Client: Here is the target, the conjugative transfer protein TrbG from Vibrio, or possibly one domain of it: MNSLYERQETEKEAKQISDGLSIDDLNFEYEVEGNTHFTPVRVYNNSKKTILEMPRSVETNKLPSLLVINAGQRELINYRFRNGKFIVDGLPDHIALLLGTEDHQQTVLIKRKEGE

And here is the starting design, a 93-residue minibinder: MLTVYVHQIFAEPKIKDGKIVYILFVAAGVVVGQVGNDIDYNIYNTAVEISQEEKKRLYANKDLLEEFVKEVVMMVLRREYPGEEFDIEFALN

Where do they meet?

Consultant: The binder's third strand pairs with the target strand carrying Tyr79 and Phe81. Around it lie the target's Thr60 loop, Ser65, Arg74 and Leu76. Every structure and every verdict on binding here is computed, with nothing measured. Each trial alters the template, meaning the best design so far.

Client: Take N45G. The binder's Asn45, on strand three, rests against the target's Leu76 and hydrogen-bonds to the Ile77 backbone and, through its own backbone, to Asn78.

Consultant: Predicted affinity is about the same, so the template stands. Glycine keeps only the backbone bond to Asn78, suggesting that the asparagine side chain adds little.

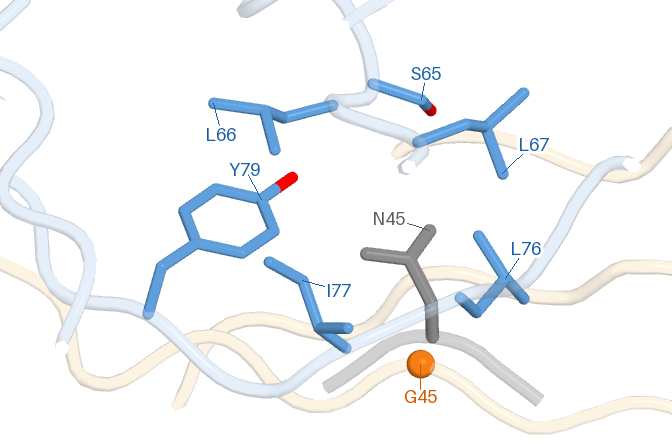
N45G near the target's Leu76 and Ile77, with the old side chain gray, the new one orange and target residues blue. Throughout, dashed lines are the polar contacts of just the one model drawn; the discussion ignores those that don't recur across predictions.

Client: What about Q8Y/E12K, on strand one? Gln8 lies against the target's Ser65, and Glu12 grazes Arg74.

Consultant: The pair is predicted to be harmless but no help. Tyr8 stays on Ser65 and also touches and hydrogen-bonds to Arg74, while Lys12 just brushes Gly72. The swaps may offset each other, or both may matter little here.

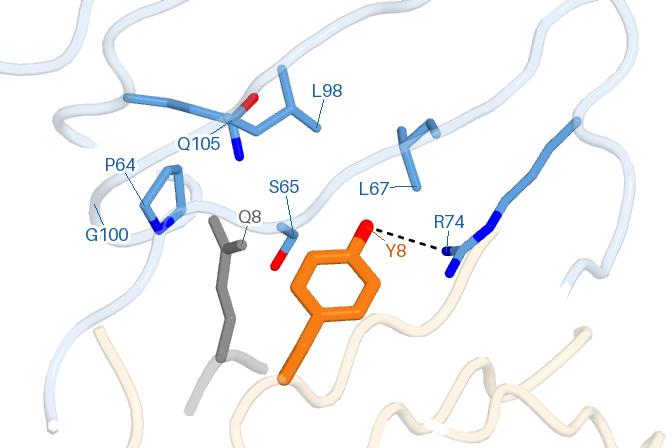
Q8Y with the target's Ser65, Leu67 and Arg74.

Client: And I39S? Ile39, early in strand three, sits against the target's Thr60 and bonds to it through the backbone.

Consultant: That design is less likely to bind, by the model. Ser39 only skims Thr60 and Phe81, and the backbone hydrogen bond is gone. A small polar side chain may hold this end of the strand in place less well.

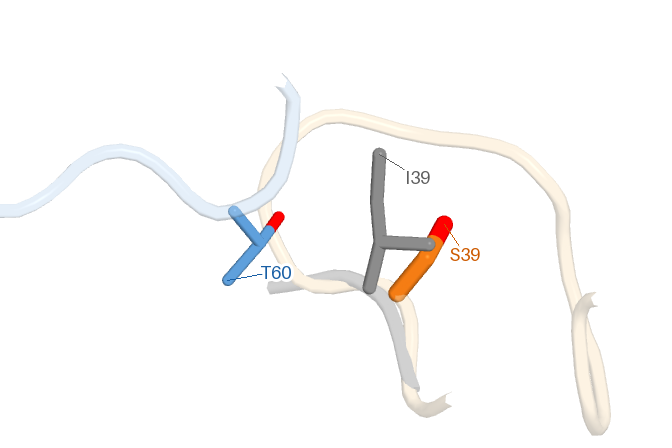
I39S beside the target's Thr60.

Client: How about Y41F/Y44R? Tyr41 nestles among the target's Thr60, Leu63 and Phe81. It bonds to the Thr60 backbone, and its own backbone bonds to Phe81 and Arg82. Tyr44 leans on Asn78.

Consultant: Predicted affinity hardly moves. Phe41 keeps everything except the hydroxyl's bond to Thr60, and Arg44 still reaches Asn78. Hydrogen bonds from the binder's Ile39 and Asn45 also drop out. I infer that the ring at 41 matters more than its hydroxyl.

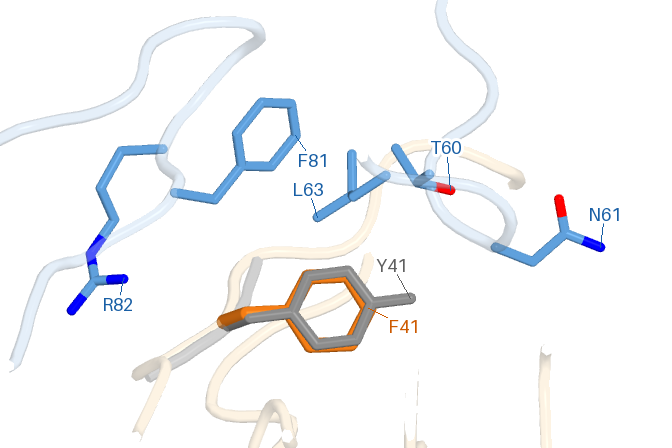
Y41F among the target's Thr60, Leu63 and Phe81.

Client: Then Y44E/Y59T? Tyr44 has that Asn78 contact, and Tyr59, in the first helix, grazes the target's Glu102.

Consultant: Together they are predicted to destabilize the complex. Neither new residue holds a steady contact, although the binder's Phe10 now meets the target's Leu67. Losing the Asn78 contact is a plausible cause, but the pair doesn't separate the two swaps.

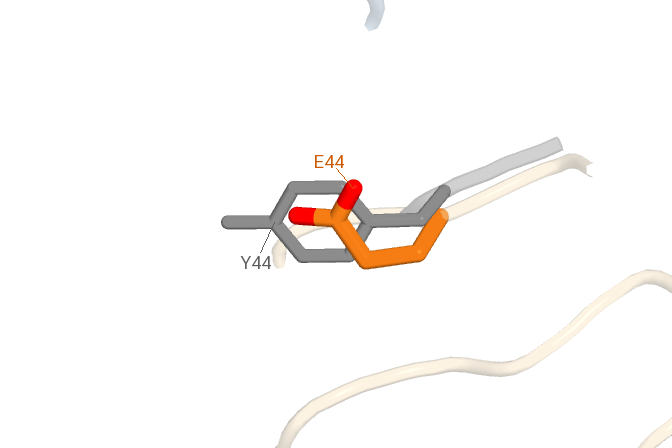
Y44E, with the old binder laid onto the new pose and no target residue close enough to draw.

Client: Suppose Y44F comes alone, removing just the hydroxyl from the ring beside Asn78.

Consultant: It is about as likely to bind as the template, by the model. Phe44 lightly touches the target's Ile77 and Asn78, and the binder's Asn45 loses its backbone bond to Asn78. The hydroxyl seems dispensable.

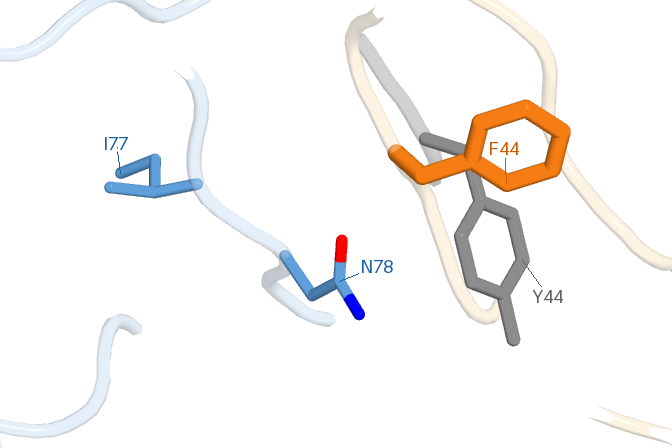
Y44F beside the target's Ile77 and Asn78.

Client: What of D40E/E80F? Asp40, on strand three, lies against the target's Arg82 and bonds to the Asn83 backbone. Glu80, in the second helix, has no lasting contact.

Consultant: The predicted effect is neutral. Glu40 stays against Arg82 without the Asn83 bond, and Phe80 only brushes Asn78. Keeping an acid near that arginine may be enough.

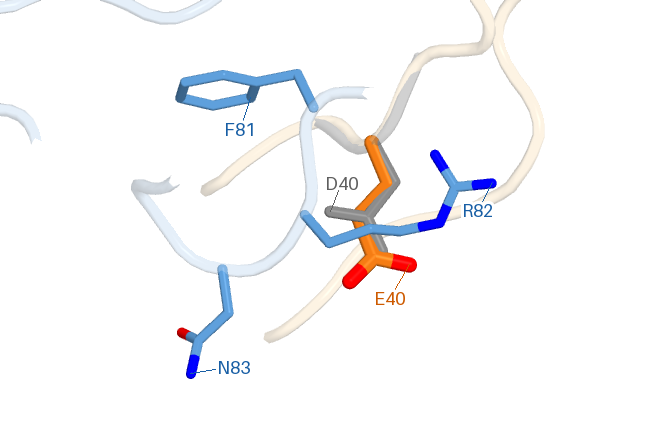
D40E with the target's Phe81, Arg82 and Asn83.

Client: And D38P/Y41W? Asp38 skims the target's Thr60, and Tyr41 is the ring among Thr60, Leu63 and Phe81.

Consultant: Predicted affinity is far lower. Trp41 keeps Leu63, Phe81 and its backbone bonds but leaves Thr60, and Pro38 makes no steady contact. The binder's Asn37 and Ile39 lose their backbone bonds to Thr60 too. Proline could distort the strand, or the larger ring could crowd the target's loop. Either might explain losing hold of Thr60.

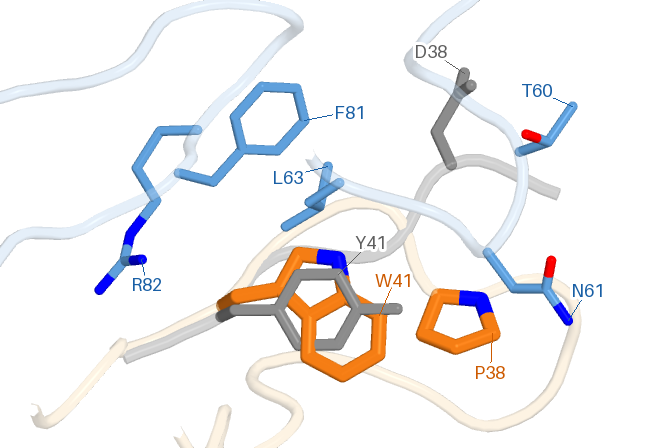
Y41W and D38P near the target's Thr60, Leu63 and Phe81.

Client: What does Y59R do, given that Tyr59 only grazes the target's Glu102?

Consultant: It is predicted to be harmless, with no gain. Arg59 finds no stable partner, so the opposite charges yield no salt bridge. The tyrosine apparently contributes little in this template.

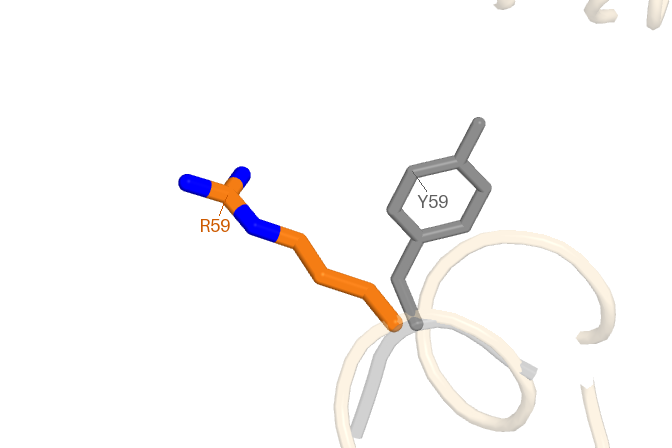
Y59R, with the old binder laid onto the new pose and no target residue within drawing range.

Client: Now N45Q, lengthening the amide that touches the target's Leu76, Ile77 and Asn78.

Consultant: This is predicted to stabilize the complex, and it becomes the template. Gln45 gives up the Asn78 bond but hydrogen-bonds to the backbones of both Leu66 and Ile77, and lies against Leu76 and Tyr79. The extra methylene probably lets the amide bridge two stretches of target backbone, which neither asparagine nor glycine does.

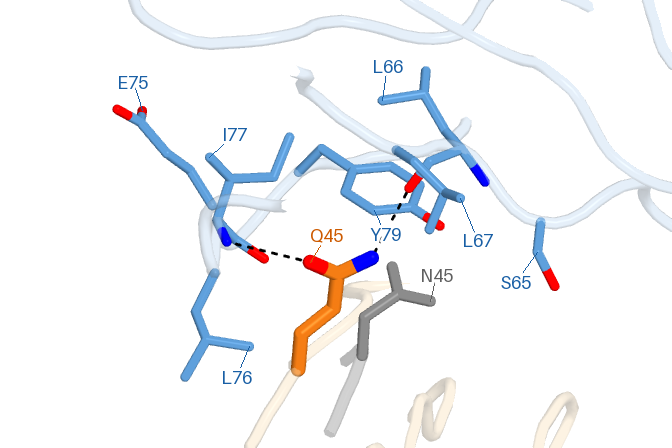
N45Q among the target's Leu66, Leu76, Ile77 and Tyr79.

Client: How does A27D fare? Ala27, on strand two, makes no steady contact with the target.

Consultant: Predicted affinity is higher, so Asp27 joins Gln45 in the template. It hydrogen-bonds to the target's Ser65. Elsewhere, the binder's Asn93 also bonds to Ser65, and its Lys14 to the target's Gln73. A short carboxylate likely supplies a partner for the serine hydroxyl, which alanine's methyl cannot.

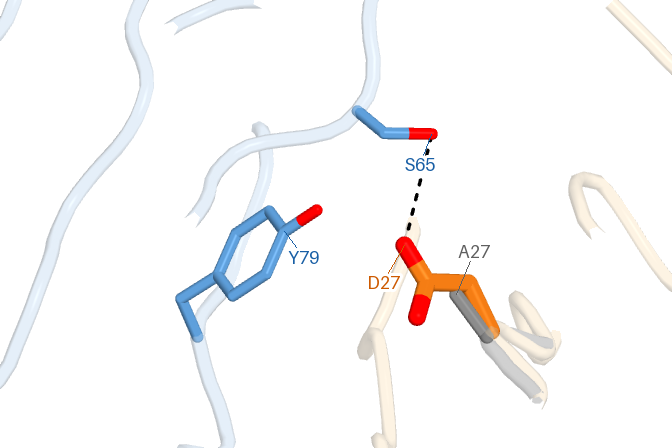
A27D with the target's Ser65 and Tyr79.

Client: What about Y44M, with Tyr44 still against the target's Asn78?

Consultant: It is predicted to be harmful. Met44 has no steady contact, and the new bonds from Lys14 and Asn93 disappear, though the binder's Gln8 gains one to Ser65. Across the variants, designs keeping some touch on Asn78 hold level, while those losing it decline. Perhaps a flat group, whether a ring or arginine's guanidinium, lies best against that amide.

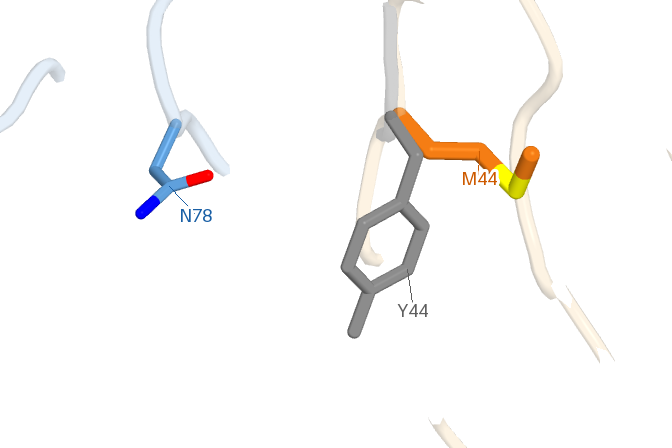
Y44M near the target's Asn78.

Client: And A47E/N93G? Ala47, on strand three, touches the target's Leu76. Asn93, at the binder's C-terminus, rests on Leu99 and bonds to Ser65 and the Leu63 backbone.

Consultant: The design is more likely to bind, by the model, and both swaps enter the template. Glu47 keeps Leu76 and forms a salt bridge with Arg74, while Gly93 merely brushes Leu99 and Gly100. The binder's His7 now meets Leu63 and its Gln8 bonds to Gln105 and the Gly100 backbone, though Lys14 loses Gln73. The charge pair may help, and a smaller terminus may let strand one settle closer, but neither swap can claim the credit alone.

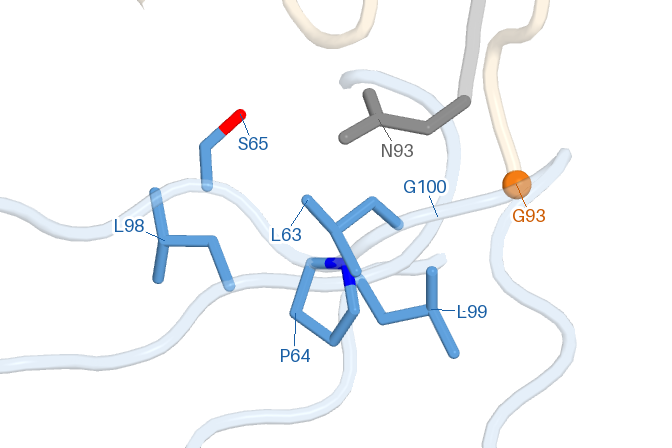
N93G near the target's Leu63, Ser65, Leu99 and Gly100.

Client: Consider F25L/I39Q. Phe25, on strand two, covers the target's Leu67, Arg74 and Leu76. Ile39 touches Thr60 and Asn61 and has its backbone bond to Thr60.

Consultant: These are predicted to destabilize the complex greatly. Leu25 reaches only Leu67, and Gln39 keeps only the backbone bond. Strand one's contacts shift: Gln8 trades Gly100 and Gln105 for Leu63 and Leu99, and Phe10 trades Arg74 for Ser65. Leucine may be too small to span the patch the ring covers, though the swap at 39 could contribute.

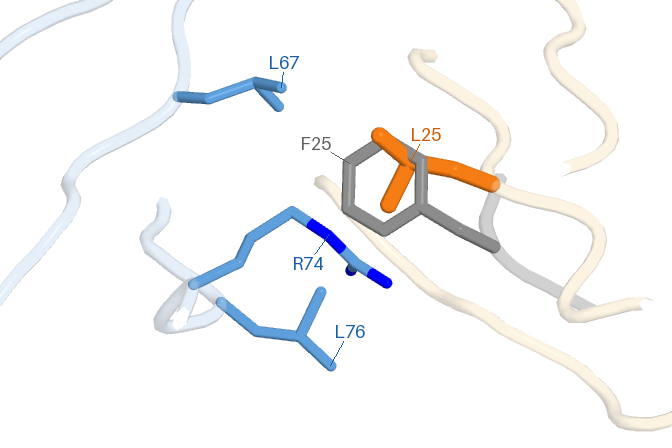
F25L with the target's Leu67, Arg74 and Leu76.

Client: What happens with G93L? The terminal Gly93 just brushes the target's Leu99 and Gly100.

Consultant: Predicted affinity is essentially unchanged. Leu93 only skims Thr101, so the added hydrophobic bulk seems to find no pocket. Glycine stays, though it doesn't appear essential.

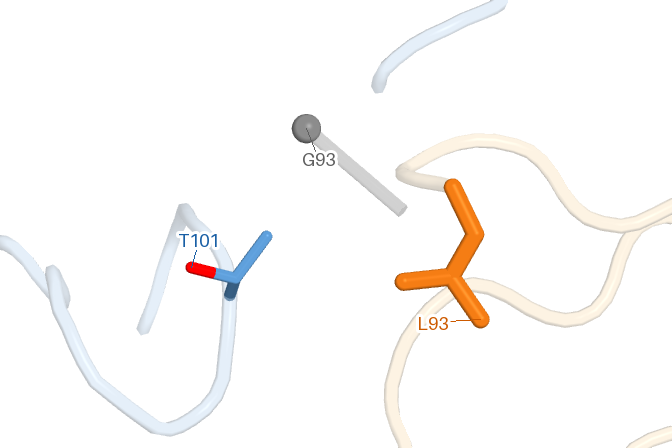
G93L near the target's Thr101, with the old binder laid onto the new pose.

Client: And I39K, replacing the isoleucine against the target's Thr60 and Asn61?

Consultant: By the model, binding is neither more nor less likely. Lys39 loses the side-chain packing but keeps the backbone bond to Thr60, which serine loses, so that bond may matter more. Glutamine keeps it too, which points toward F25L as the costlier swap in that pair, without proving it.

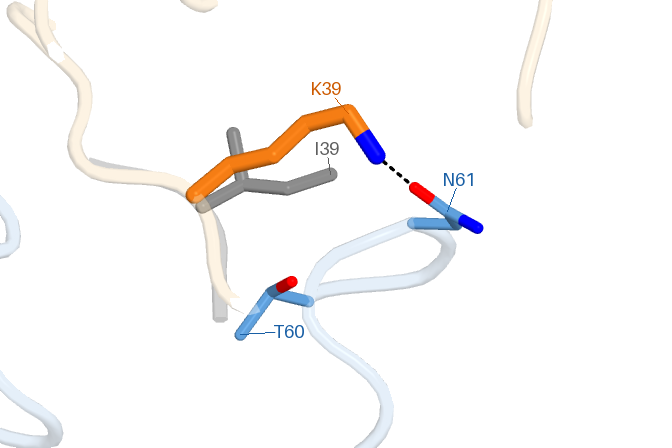
I39K beside the target's Thr60 and Asn61.

Client: What about E12R? In this template, Glu12 forms a salt bridge with the target's Arg74.

Consultant: Predicted affinity is lower. Arg12 puts a positive charge next to Arg74, and the binder's Gln8 loses its bonds to Gly100 and Gln105. Repulsion in place of attraction is the likely reason. The earlier E12K, tolerated alongside Q8Y, has no salt bridge to break, and its lysine sits by Gly72 instead.

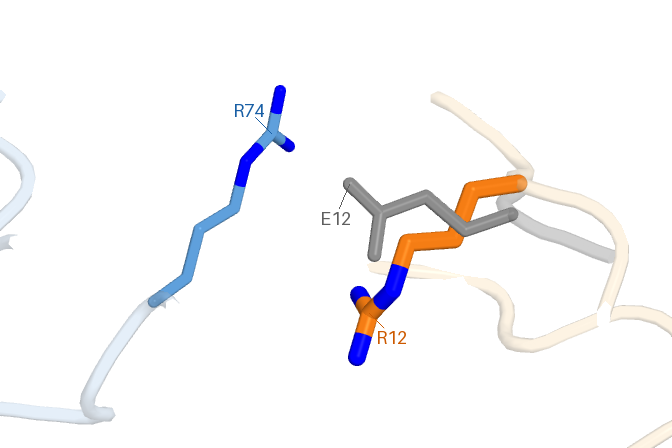
E12R beside the target's Arg74.

Client: Which design comes out best overall?

Consultant: The one carrying A27D/N45Q/A47E/N93G, which is far more likely to bind than the start, by the model. Its sequence is: MLTVYVHQIFAEPKIKDGKIVYILFVDAGVVVGQVGNDIDYNIYQTEVEISQEEKKRLYANKDLLEEFVKEVVMMVLRREYPGEEFDIEFALG

Its interface is predicted with confidence. Here Asp27 rests on the target's Ser65 and hydrogen-bonds to Tyr79, and the binder's Phe10, Ala11 and Tyr59 all engage Glu102.

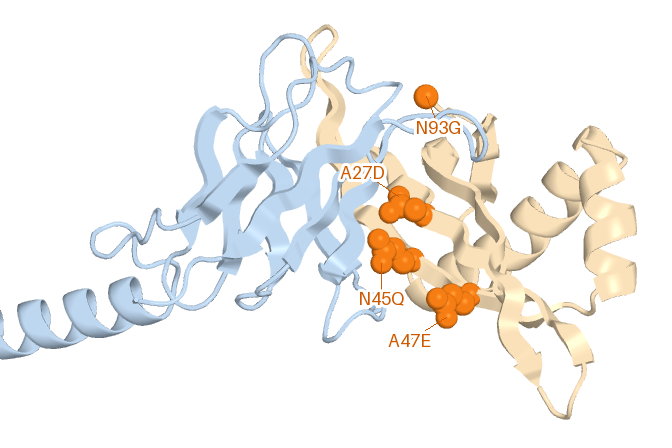
The whole final complex, with the target pale blue, the binder pale orange and side chains that differ from the start as orange spheres.

Client: So what does this target want from a binder?

Consultant: The predictions favor a strand that pairs with the target's Tyr79 and Phe81 through binder positions 43 and 41, with backbone bonds from 37 and 39 holding Thr60. Along it, they favor tyrosine or phenylalanine at 41, a flat side chain at 44 against Asn78, and glutamine at 45 to reach the Leu66 and Ile77 backbones. Beside it, they favor aspartate at 27 near Ser65 and Tyr79, probably phenylalanine at 25 over Leu67 and Leu76, and glutamates at 12 and probably 47 facing Arg74. Position 93 accepts glycine or leucine.

They disfavor serine at 39, methionine at 44, and arginine at 12 once the salt bridge has formed. D38P/Y41W, F25L/I39Q and Y44E/Y59T are also predicted to be harmful, though the evidence against those swaps comes only in pairs.